Fitting an antibody to a PilZ domain

A protein surface that mixes greasy side chains with charges and exposed backbone poses an awkward chemical problem. A binder has to cover the nonpolar parts without stranding polar groups that were content in water. The site here, on a PilZ domain-containing protein from Geobacteraceae, was such a surface, built from strands, loops and a little helix.

The target sequence: MHGKKRSDQRFTLLSKGRMDINGAHYNCLVDNISTIGALIEVTASEQKHISVGETGILNTVLLSPVKFLCKVVRINLNQVGLQFVGN

The starting antibody Fv: VH: DVQLKQSGPGLVQPSQSLSITCTVSGFSLSDSSFHWVRQSPGKGLEWLGVIYENGNTKYNAAFISRLTISKDNSKSQVFFKMNSLQANDTGIYYCGRYDVDDDDYYWGQGTSVTVSS VL: DIQMTQTTSSLSASLGDRVTISCRASQDIGIFLNWYQQKPDGTVKLLIYYANKLASGVPSRFSGSGSGTDYSLTISNLEQEDIATYFCQQQLKFPYTFGGGTKLEIK

This is the structural model for those sequences.
Amino acid sequence: MHGKKRSDQRFTLLSKGRMDINGAHYNCLVDNISTIGALIEVTASEQKHISVGETGILNTVLLSPVKFLCKVVRINLNQVGLQFVGN
Amino acid sequence: DVQLKQSGPGLVQPSQSLSITCTVSGFSLSDSSFHWVRQSPGKGLEWLGVIYENGNTKYNAAFISRLTISKDNSKSQVFFKMNSLQANDTGIYYCGRYDVDDDDYYWGQGTSVTVSS
Amino acid sequence: DIQMTQTTSSLSASLGDRVTISCRASQDIGIFLNWYQQKPDGTVKLLIYYANKLASGVPSRFSGSGSGTDYSLTISNLEQEDIATYFCQQQLKFPYTFGGGTKLEIK
Repeated sequence: MHGKKRSDQRFTLLSKGRMDINGAHYNCLVDNISTIGALIEVTASEQKHISVGETGILNTVLLSPVKFLCKVVRINLNQVGLQFVGN
Repeated sequence: DVQLKQSGPGLVQPSQSLSITCTVSGFSLSDSSFHWVRQSPGKGLEWLGVIYENGNTKYNAAFISRLTISKDNSKSQVFFKMNSLQANDTGIYYCGRYDVDDDDYYWGQGTSVTVSS
Repeated sequence: DIQMTQTTSSLSASLGDRVTISCRASQDIGIFLNWYQQKPDGTVKLLIYYANKLASGVPSRFSGSGSGTDYSLTISNLEQEDIATYFCQQQLKFPYTFGGGTKLEIK
């Protein structure tokens, strides 16, 4: 189990997003987000193609369109835990 | 200290299959993904594919028709099998372990493979 | 596929020198860029991940920089053990492609 703990305050979003992982594209719902990560939901058919350790880009809208560089650190049912990487 | 030890034949006849076993010590397979890479004189380093901790695999499209990556968690082994080898498949084949928590890659010692022309 | 280009195939430098090795991607790969060192005996290790993060156990004289399409590996205070070939690799999308390598020799 990777990325076990969030030490930062979460904001509940329930907004649409898109995860781009290794050239594949997944529509998702962004459940919550912090400065260090996000929790997203994908369909069951999409979830089975996503693996812990994959990296990619989360595209979503906060005040404006934003992109987050991230690593998949946790998968539980339809929920995918993301750790933001880089700066 | 992580050790990745590779075994497999060094000389392969044309059209035969190549099998390499990567044996892992010091870490569980269930917290890692394993990549396969080859190095050839004509093409340099080429990424071949990956197997993730949950068993999902992804392959370089150029090799997907003849490459299978698998693992046995109880034996701490990752398996590489490539069919229908030809002369241009001659090279050094590496397994690599990616540790998700550390973002580190550990490479095996390589397996030198010669396909007679 | 994303093409990775290391235009300098070999480089000679003196002990103590500062050396910079360049790598260019055919499209924006963000931070998803690794650097590897391959010793003459064939052993390979990761030096830099996420473009500028130093891998565990790698001396601080190694550093990475760049983003987008242009990346550099810098070796300060060159040492004898740094004789090797250095490869960049993108990890934004499959297949994870490598540059052609830059062979570093000590003169």

All structures and binding effects described here were computed, and none was measured. Residues are numbered sequentially along each chain, without an antibody numbering scheme. A script chose the mutations, and each trial was built on and compared with the best design so far, called the working design.

Trial 1 made light-chain Q91F in CDR-L3, where the glutamine only grazed target N22 and T55. Predicted binding was improved, and the mutation was kept. The phenylalanine settled against target T55, probably giving the threonine's methyl group a better nonpolar partner.

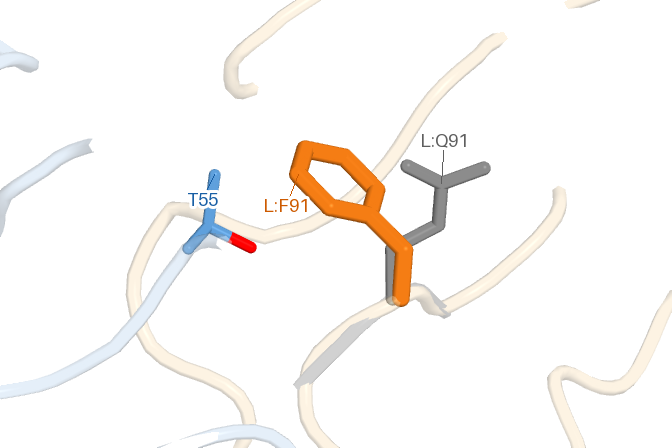
Light-chain Q91F beside target T55, with the old side chain gray, the new one orange and target residues blue. Here and below, any dashes link polar atoms that lie close in one sampled model; the text follows the consensus of the predictions, so the two can differ.

Trial 2 tried light-chain F94L. The phenylalanine lay against target N22 and shared a backbone hydrogen bond with it. The variant came out behind in the prediction. Leucine still touched N22, but the hydrogen bond disappeared, a loss that may have outweighed a new salt bridge between heavy-chain K58 and target E54.

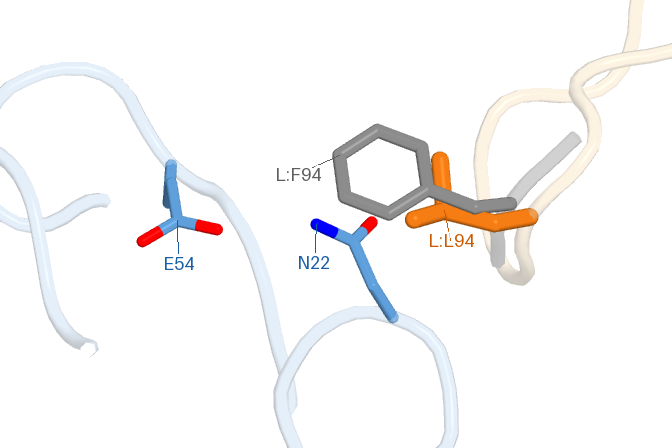
Light-chain F94L with target N22 and E54.

Trial 3 combined heavy-chain Y52K, Y98F and D103T. Y52, in CDR-H2, rested on target S51 and E54. In CDR-H3, Y98 brushed target G53 and K71, and D103 formed a salt bridge with K71. Predicted binding was sharply reduced. The lysine reached target E54 and the H49 backbone, but the other new residues made no lasting contact, and heavy-chain V100 slipped off target V52 and G53. New charge pairs, including heavy-chain D101 with target K71, apparently could not replace what was lost.

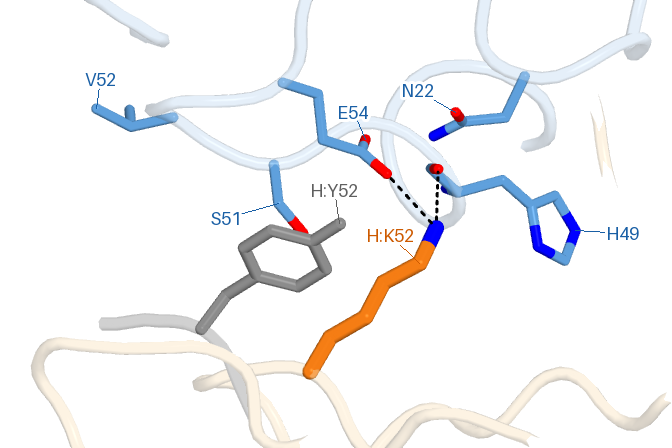
Heavy-chain Y52K with target N22, H49, S51, V52 and E54.

Trial 4 brought heavy-chain Y52N and D102N together with light-chain F94M. Y52 covered target S51 and E54, D102 had no regular partner, and F94 held target N22. The set was predicted to impair binding. N52 hydrogen-bonded to target S51, and M94 touched N22 and E54. However, heavy-chain N56 lost its hydrogen bonds to target K48 and S51, and light-chain Y96 lost its bond to N22, which may explain the decline.

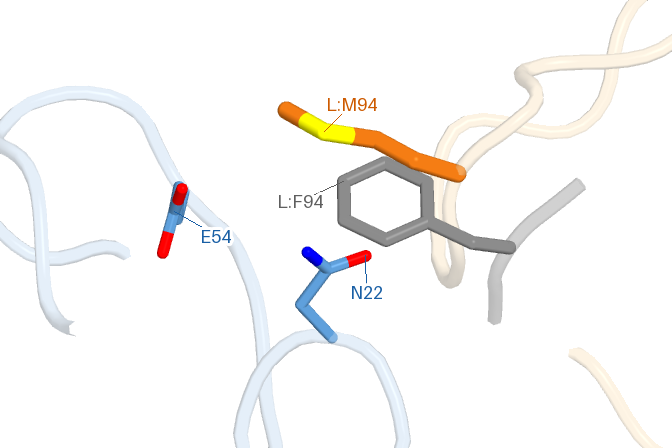
Light-chain F94M with target N22 and E54.

Trial 5 made light-chain I31M, K93H and Y96L. I31, in CDR-L1, touched target L69 and V85, K93 lay along N22 and G23, and Y96 hydrogen-bonded to N22. The variant fell far behind in the prediction and could not be placed reliably on the target. Losing the tyrosine hydroxyl was one possible cause.

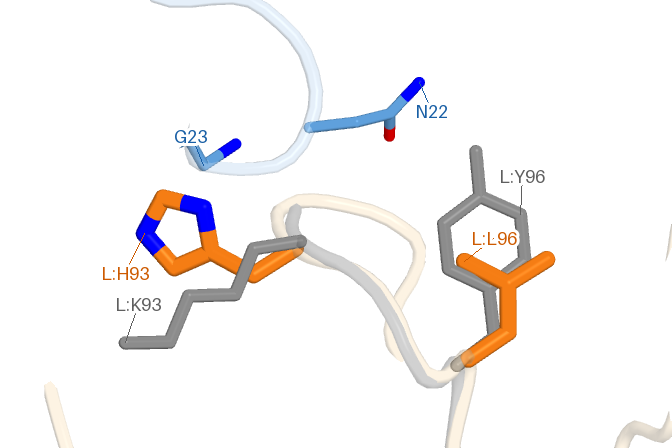
Light-chain K93H and Y96L, overlaid on the earlier pose, with target N22 and G23.

In trial 6, heavy-chain D103L joined light-chain F91I and Y96R, replacing the partners of target K71, T55 and N22, respectively. These mutations were expected to reduce affinity greatly. No trustworthy binding mode emerged, perhaps because a salt bridge and two aromatic rings went at once.

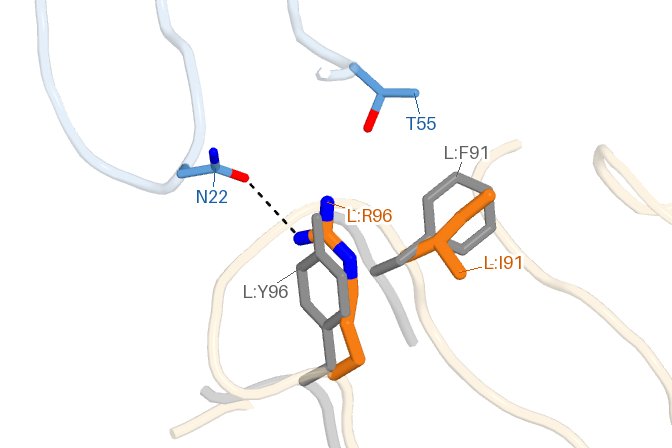
Light-chain Y96R and F91I with target N22 and T55.

Trial 7 tested light-chain K93N alone, at the lysine lying along target N22 and G23. Predicted binding was essentially unchanged, so the lysine stayed. Asparagine kept the N22 contact and hydrogen-bonded to the G23 backbone, suggesting that a positive charge was dispensable here.

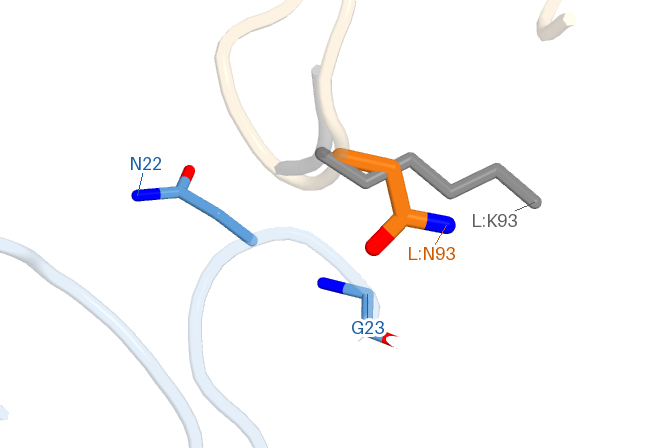
Light-chain K93N with target N22 and G23.

Trial 8 made heavy-chain Y52V and Y98K with light-chain F32I. The tyrosines lay against target S51 and E54 and near G53 and K71, respectively, while F32 spread across T55, G56, I57 and L69. Predicted binding dropped steeply, and the placement of the antibody became uncertain. Branched or flexible side chains may have been poor substitutes for flat rings.

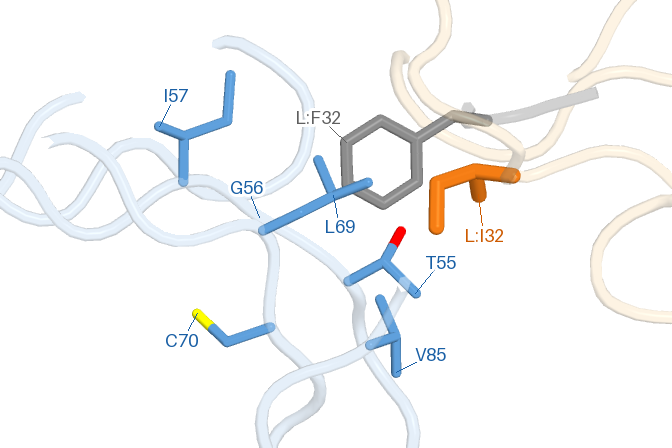
Light-chain F32I with target T55, G56, I57, L69, C70 and V85.

Trial 9 combined heavy-chain Y98F and D101E with light-chain K53Y in CDR-L2. Y98 skimmed target G53 and K71, D101 had no consistent partner in the working design, and K53 skimmed G86 and N87. The prediction put this variant far behind, with no dependable arrangement of the complex. Such slight original contacts did not explain so large a loss.

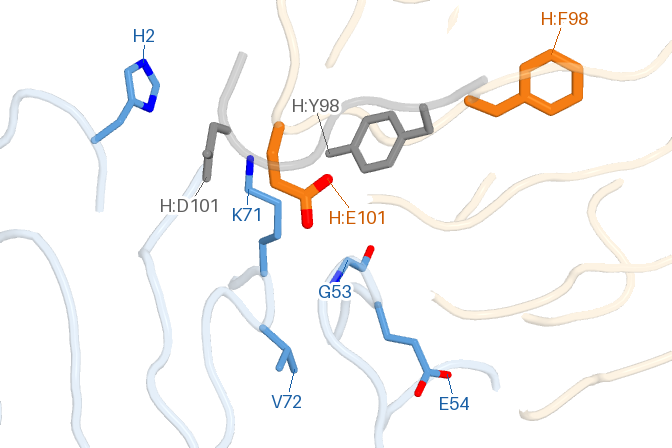
Heavy-chain D101E and Y98F, overlaid on the earlier pose, with target H2, G53, E54, K71 and V72.

Trial 10 made heavy-chain V100Y with light-chain G30W and F94L. V100 touched target V52, G53 and K71, G30 made no lasting contact, and F94 held N22. The combination was predicted to improve binding and became the working design. W30 reached target I57, K67 and L69, while Y100 covered V52 and G53 and retained the backbone hydrogen bond to K71. L94 still touched N22, and heavy-chain K58 paired with target E54. Since F94L alone had been unfavorable, the added aromatic surface was the likelier source of the gain, though neither ring was tested separately.

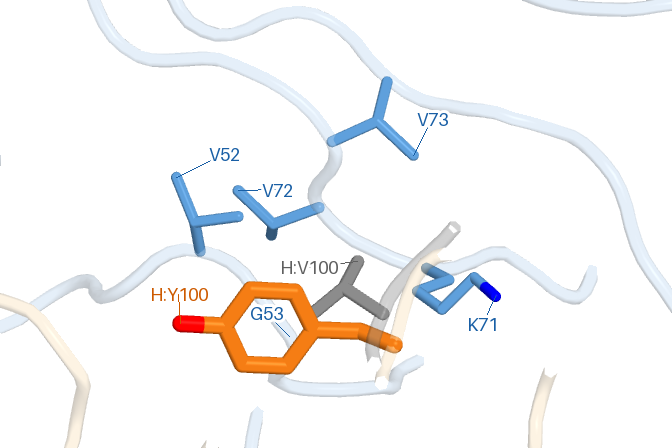
Heavy-chain V100Y with target V52, G53, K71, V72 and V73.

Trial 11 tried light-chain F32L, at the ring spanning target T55, G56, I57 and L69. This was expected to reduce affinity. Leucine reached only T55 and L69, and nearby, light-chain W30, I31 and Y50 lost touch with target L69, V85 and T55, respectively. The broad ring probably both covered the strand and supported its neighbors.

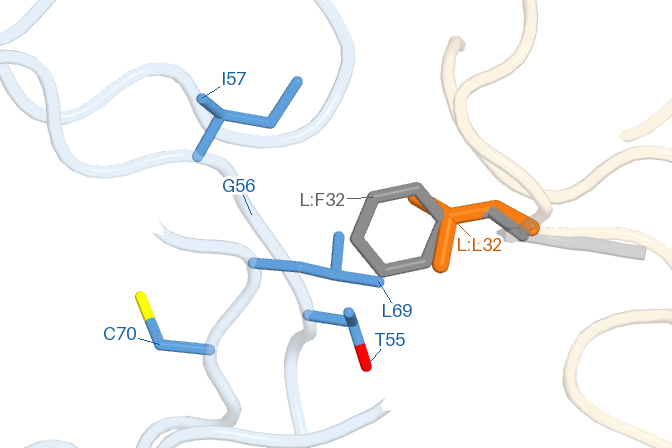
Light-chain F32L with target T55, G56, I57, L69 and C70.

Trial 12 combined heavy-chain Y52F and Y100A with light-chain I31K. The old residues sat against target S51 and E54, V52 and G53, and L69 and V85, respectively. Predicted binding was greatly reduced. F52 preserved its contacts, but A100 kept only the backbone bond to target K71, and K31 found no partner. Uncovering nonpolar surface in two places was a plausible reason.

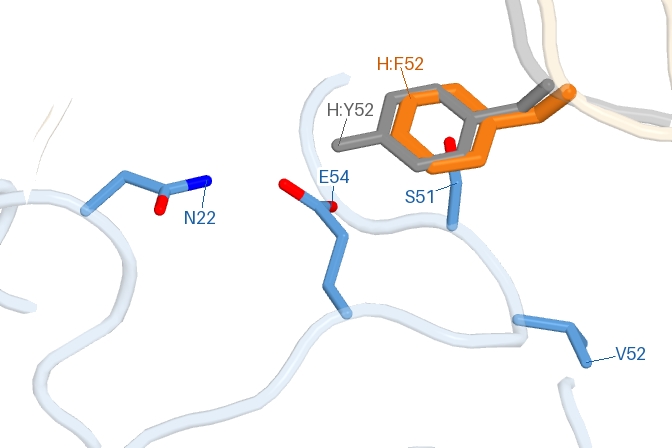
Heavy-chain Y52F with target N22, S51, V52 and E54.

Trial 13 made heavy-chain E53S, at a CDR-H2 glutamate with no persistent contact in the working design. The prediction came out about level, and the mutation was not adopted. Serine also stayed clear of the target, which likely explained the indifference.

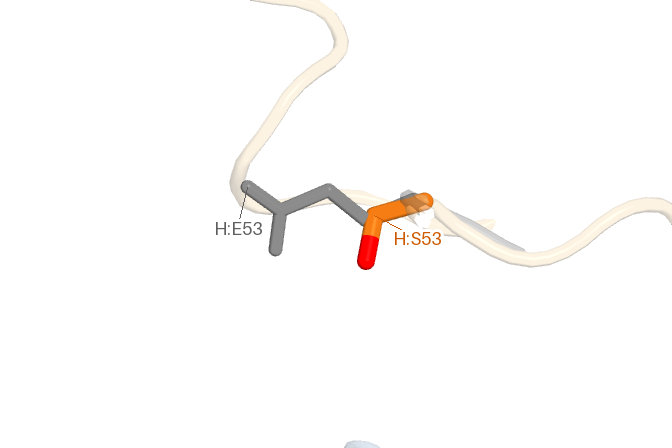
Heavy-chain E53S, with no target residue near enough to draw.

Trial 14 made heavy-chain N56S and Y98M with light-chain F32P. N56 hydrogen-bonded to target S51 and the K48 backbone, Y98 grazed G53 and K71, and F32 covered T55, G56, I57 and L69. The set was predicted to impair binding severely. S56 hardly reached the target, M98 made no regular contact, and proline held only T55 and L69. Surrounding light-chain contacts loosened too, echoing F32L and suggesting that the missing ring contributed.

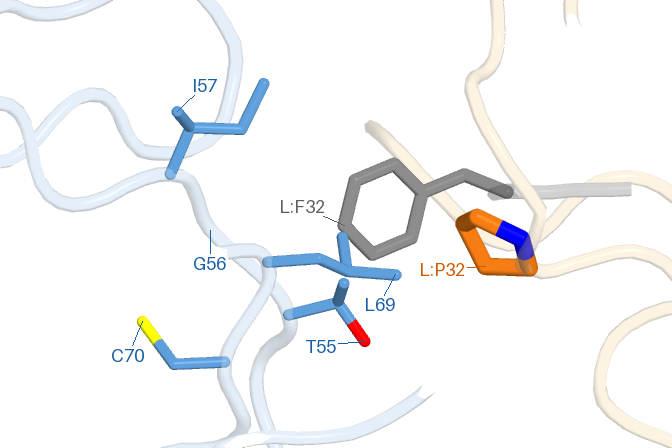
Light-chain F32P with target T55, G56, I57, L69 and C70.

Trial 15 introduced heavy-chain S33N, E53S and Y105M, in CDR-H1, H2 and H3. None of the old residues engaged the target consistently. The variant came out ahead in the prediction, and all three mutations were carried forward. N33 hydrogen-bonded to the backbone of target V52, and heavy-chain Y98 settled onto G53, while S53 and M105 stayed out of contact. The asparagine's longer reach was an appealing explanation, since E53S alone had been neutral, but an indirect effect of Y105M remained possible.

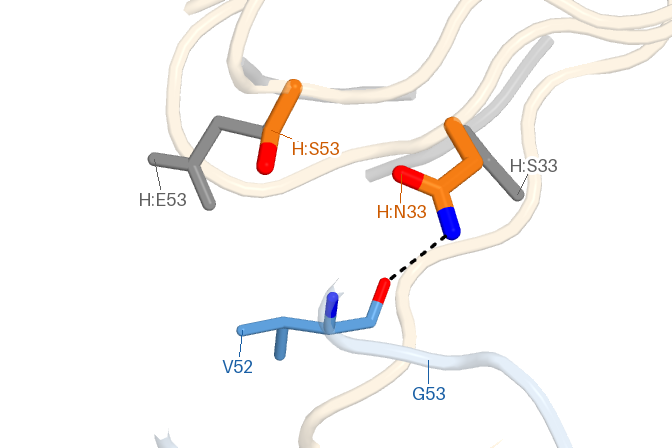
Heavy-chain S33N and E53S with target V52 and G53.

Trial 16 combined heavy-chain Y52L with light-chain L92T and K93L. Y52 lay against target S51 and now also hydrogen-bonded to E54, L92 brushed N22, G23 and I57, and K93 touched N22 and G23. Predicted binding was much reduced. The antibody shifted position, none of the new residues held the target, and heavy-chain N56 and K58 lost their bonds to the backbone of target K48 and H49. The tyrosine may have helped anchor CDR-H2.

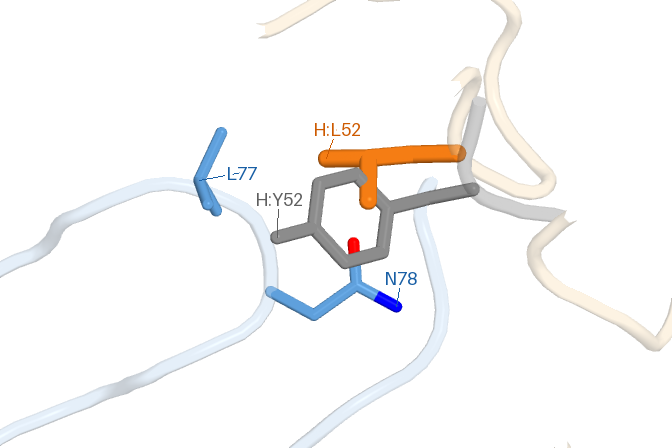
Heavy-chain Y52L, with the old binder overlaid on the new pose, near target L77 and N78.

Trial 17 made light-chain W30G, F91Y and Y96S. W30 covered target I57, K67 and L69, F91 met T55, and Y96 hydrogen-bonded to N22. A large loss of affinity was expected, and the modelled complex was too uncertain to read. Stripping away the rings at positions 30 and 96 plausibly removed too much contact surface.

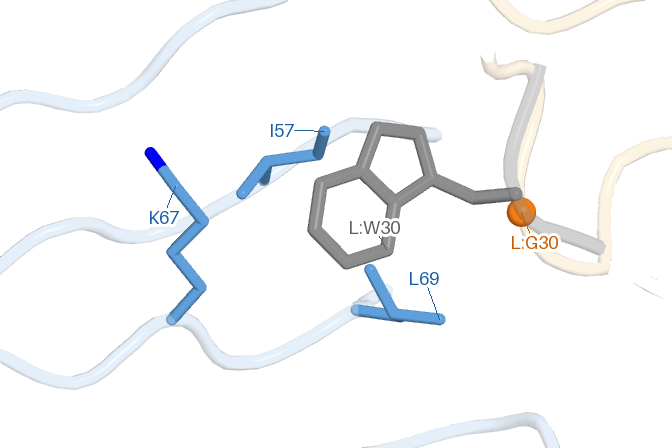
Light-chain W30G, overlaid on the earlier pose, with target I57, K67 and L69.

The best design overall came from trial 15. It carried heavy-chain S33N, E53S, V100Y and Y105M and light-chain G30W, Q91F and F94L. Its predicted binding was far better than at the start, and its interface was modelled with confidence.

The final sequence: VH: DVQLKQSGPGLVQPSQSLSITCTVSGFSLSDSNFHWVRQSPGKGLEWLGVIYSNGNTKYNAAFISRLTISKDNSKSQVFFKMNSLQANDTGIYYCGRYDYDDDDMYWGQGTSVTVSS VL: DIQMTQTTSSLSASLGDRVTISCRASQDIWIFLNWYQQKPDGTVKLLIYYANKLASGVPSRFSGSGSGTDYSLTISNLEQEDIATYFCQQFLKLPYTFGGGTKLEIK

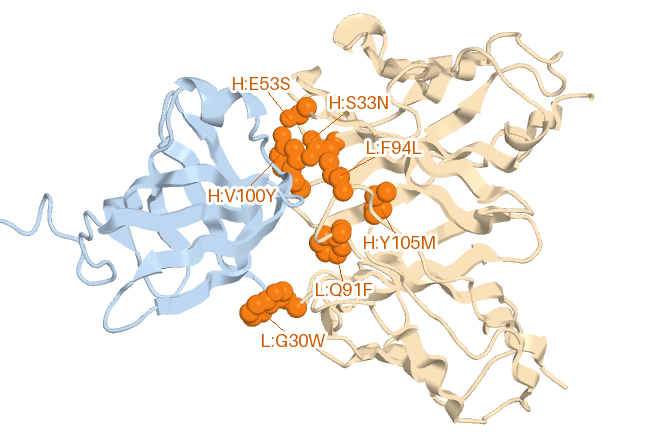
The final complex, with the target pale blue, the binder pale orange and side chains that differ from the start as orange spheres.

For this target, the predictions favored broad nonpolar side chains over the strands around T55, I57, L69 and V85. The clearest evidence was for phenylalanine at light-chain 32 and 91, accompanied by W30, I31 and Y50. Heavy-chain Y100 similarly covered target V52 and G53, and every variant that replaced heavy-chain Y52 or Y98 fell behind, although always with other mutations present.

Around those rings, the favored design supplied polar partners: heavy-chain N33, N56 and K58 for the target backbone at V52, K48 and H49, heavy-chain K58 and D103 for the charges of target E54 and K71, and light-chain Y96 and the backbone of L94 for target N22. Heavy-chain 53 tolerated serine, and light-chain 93 tolerated asparagine. The predictions argued against shrinking the light-chain 32 ring and, less directly, against trading nonpolar contacts for charges or removing several anchoring side chains together.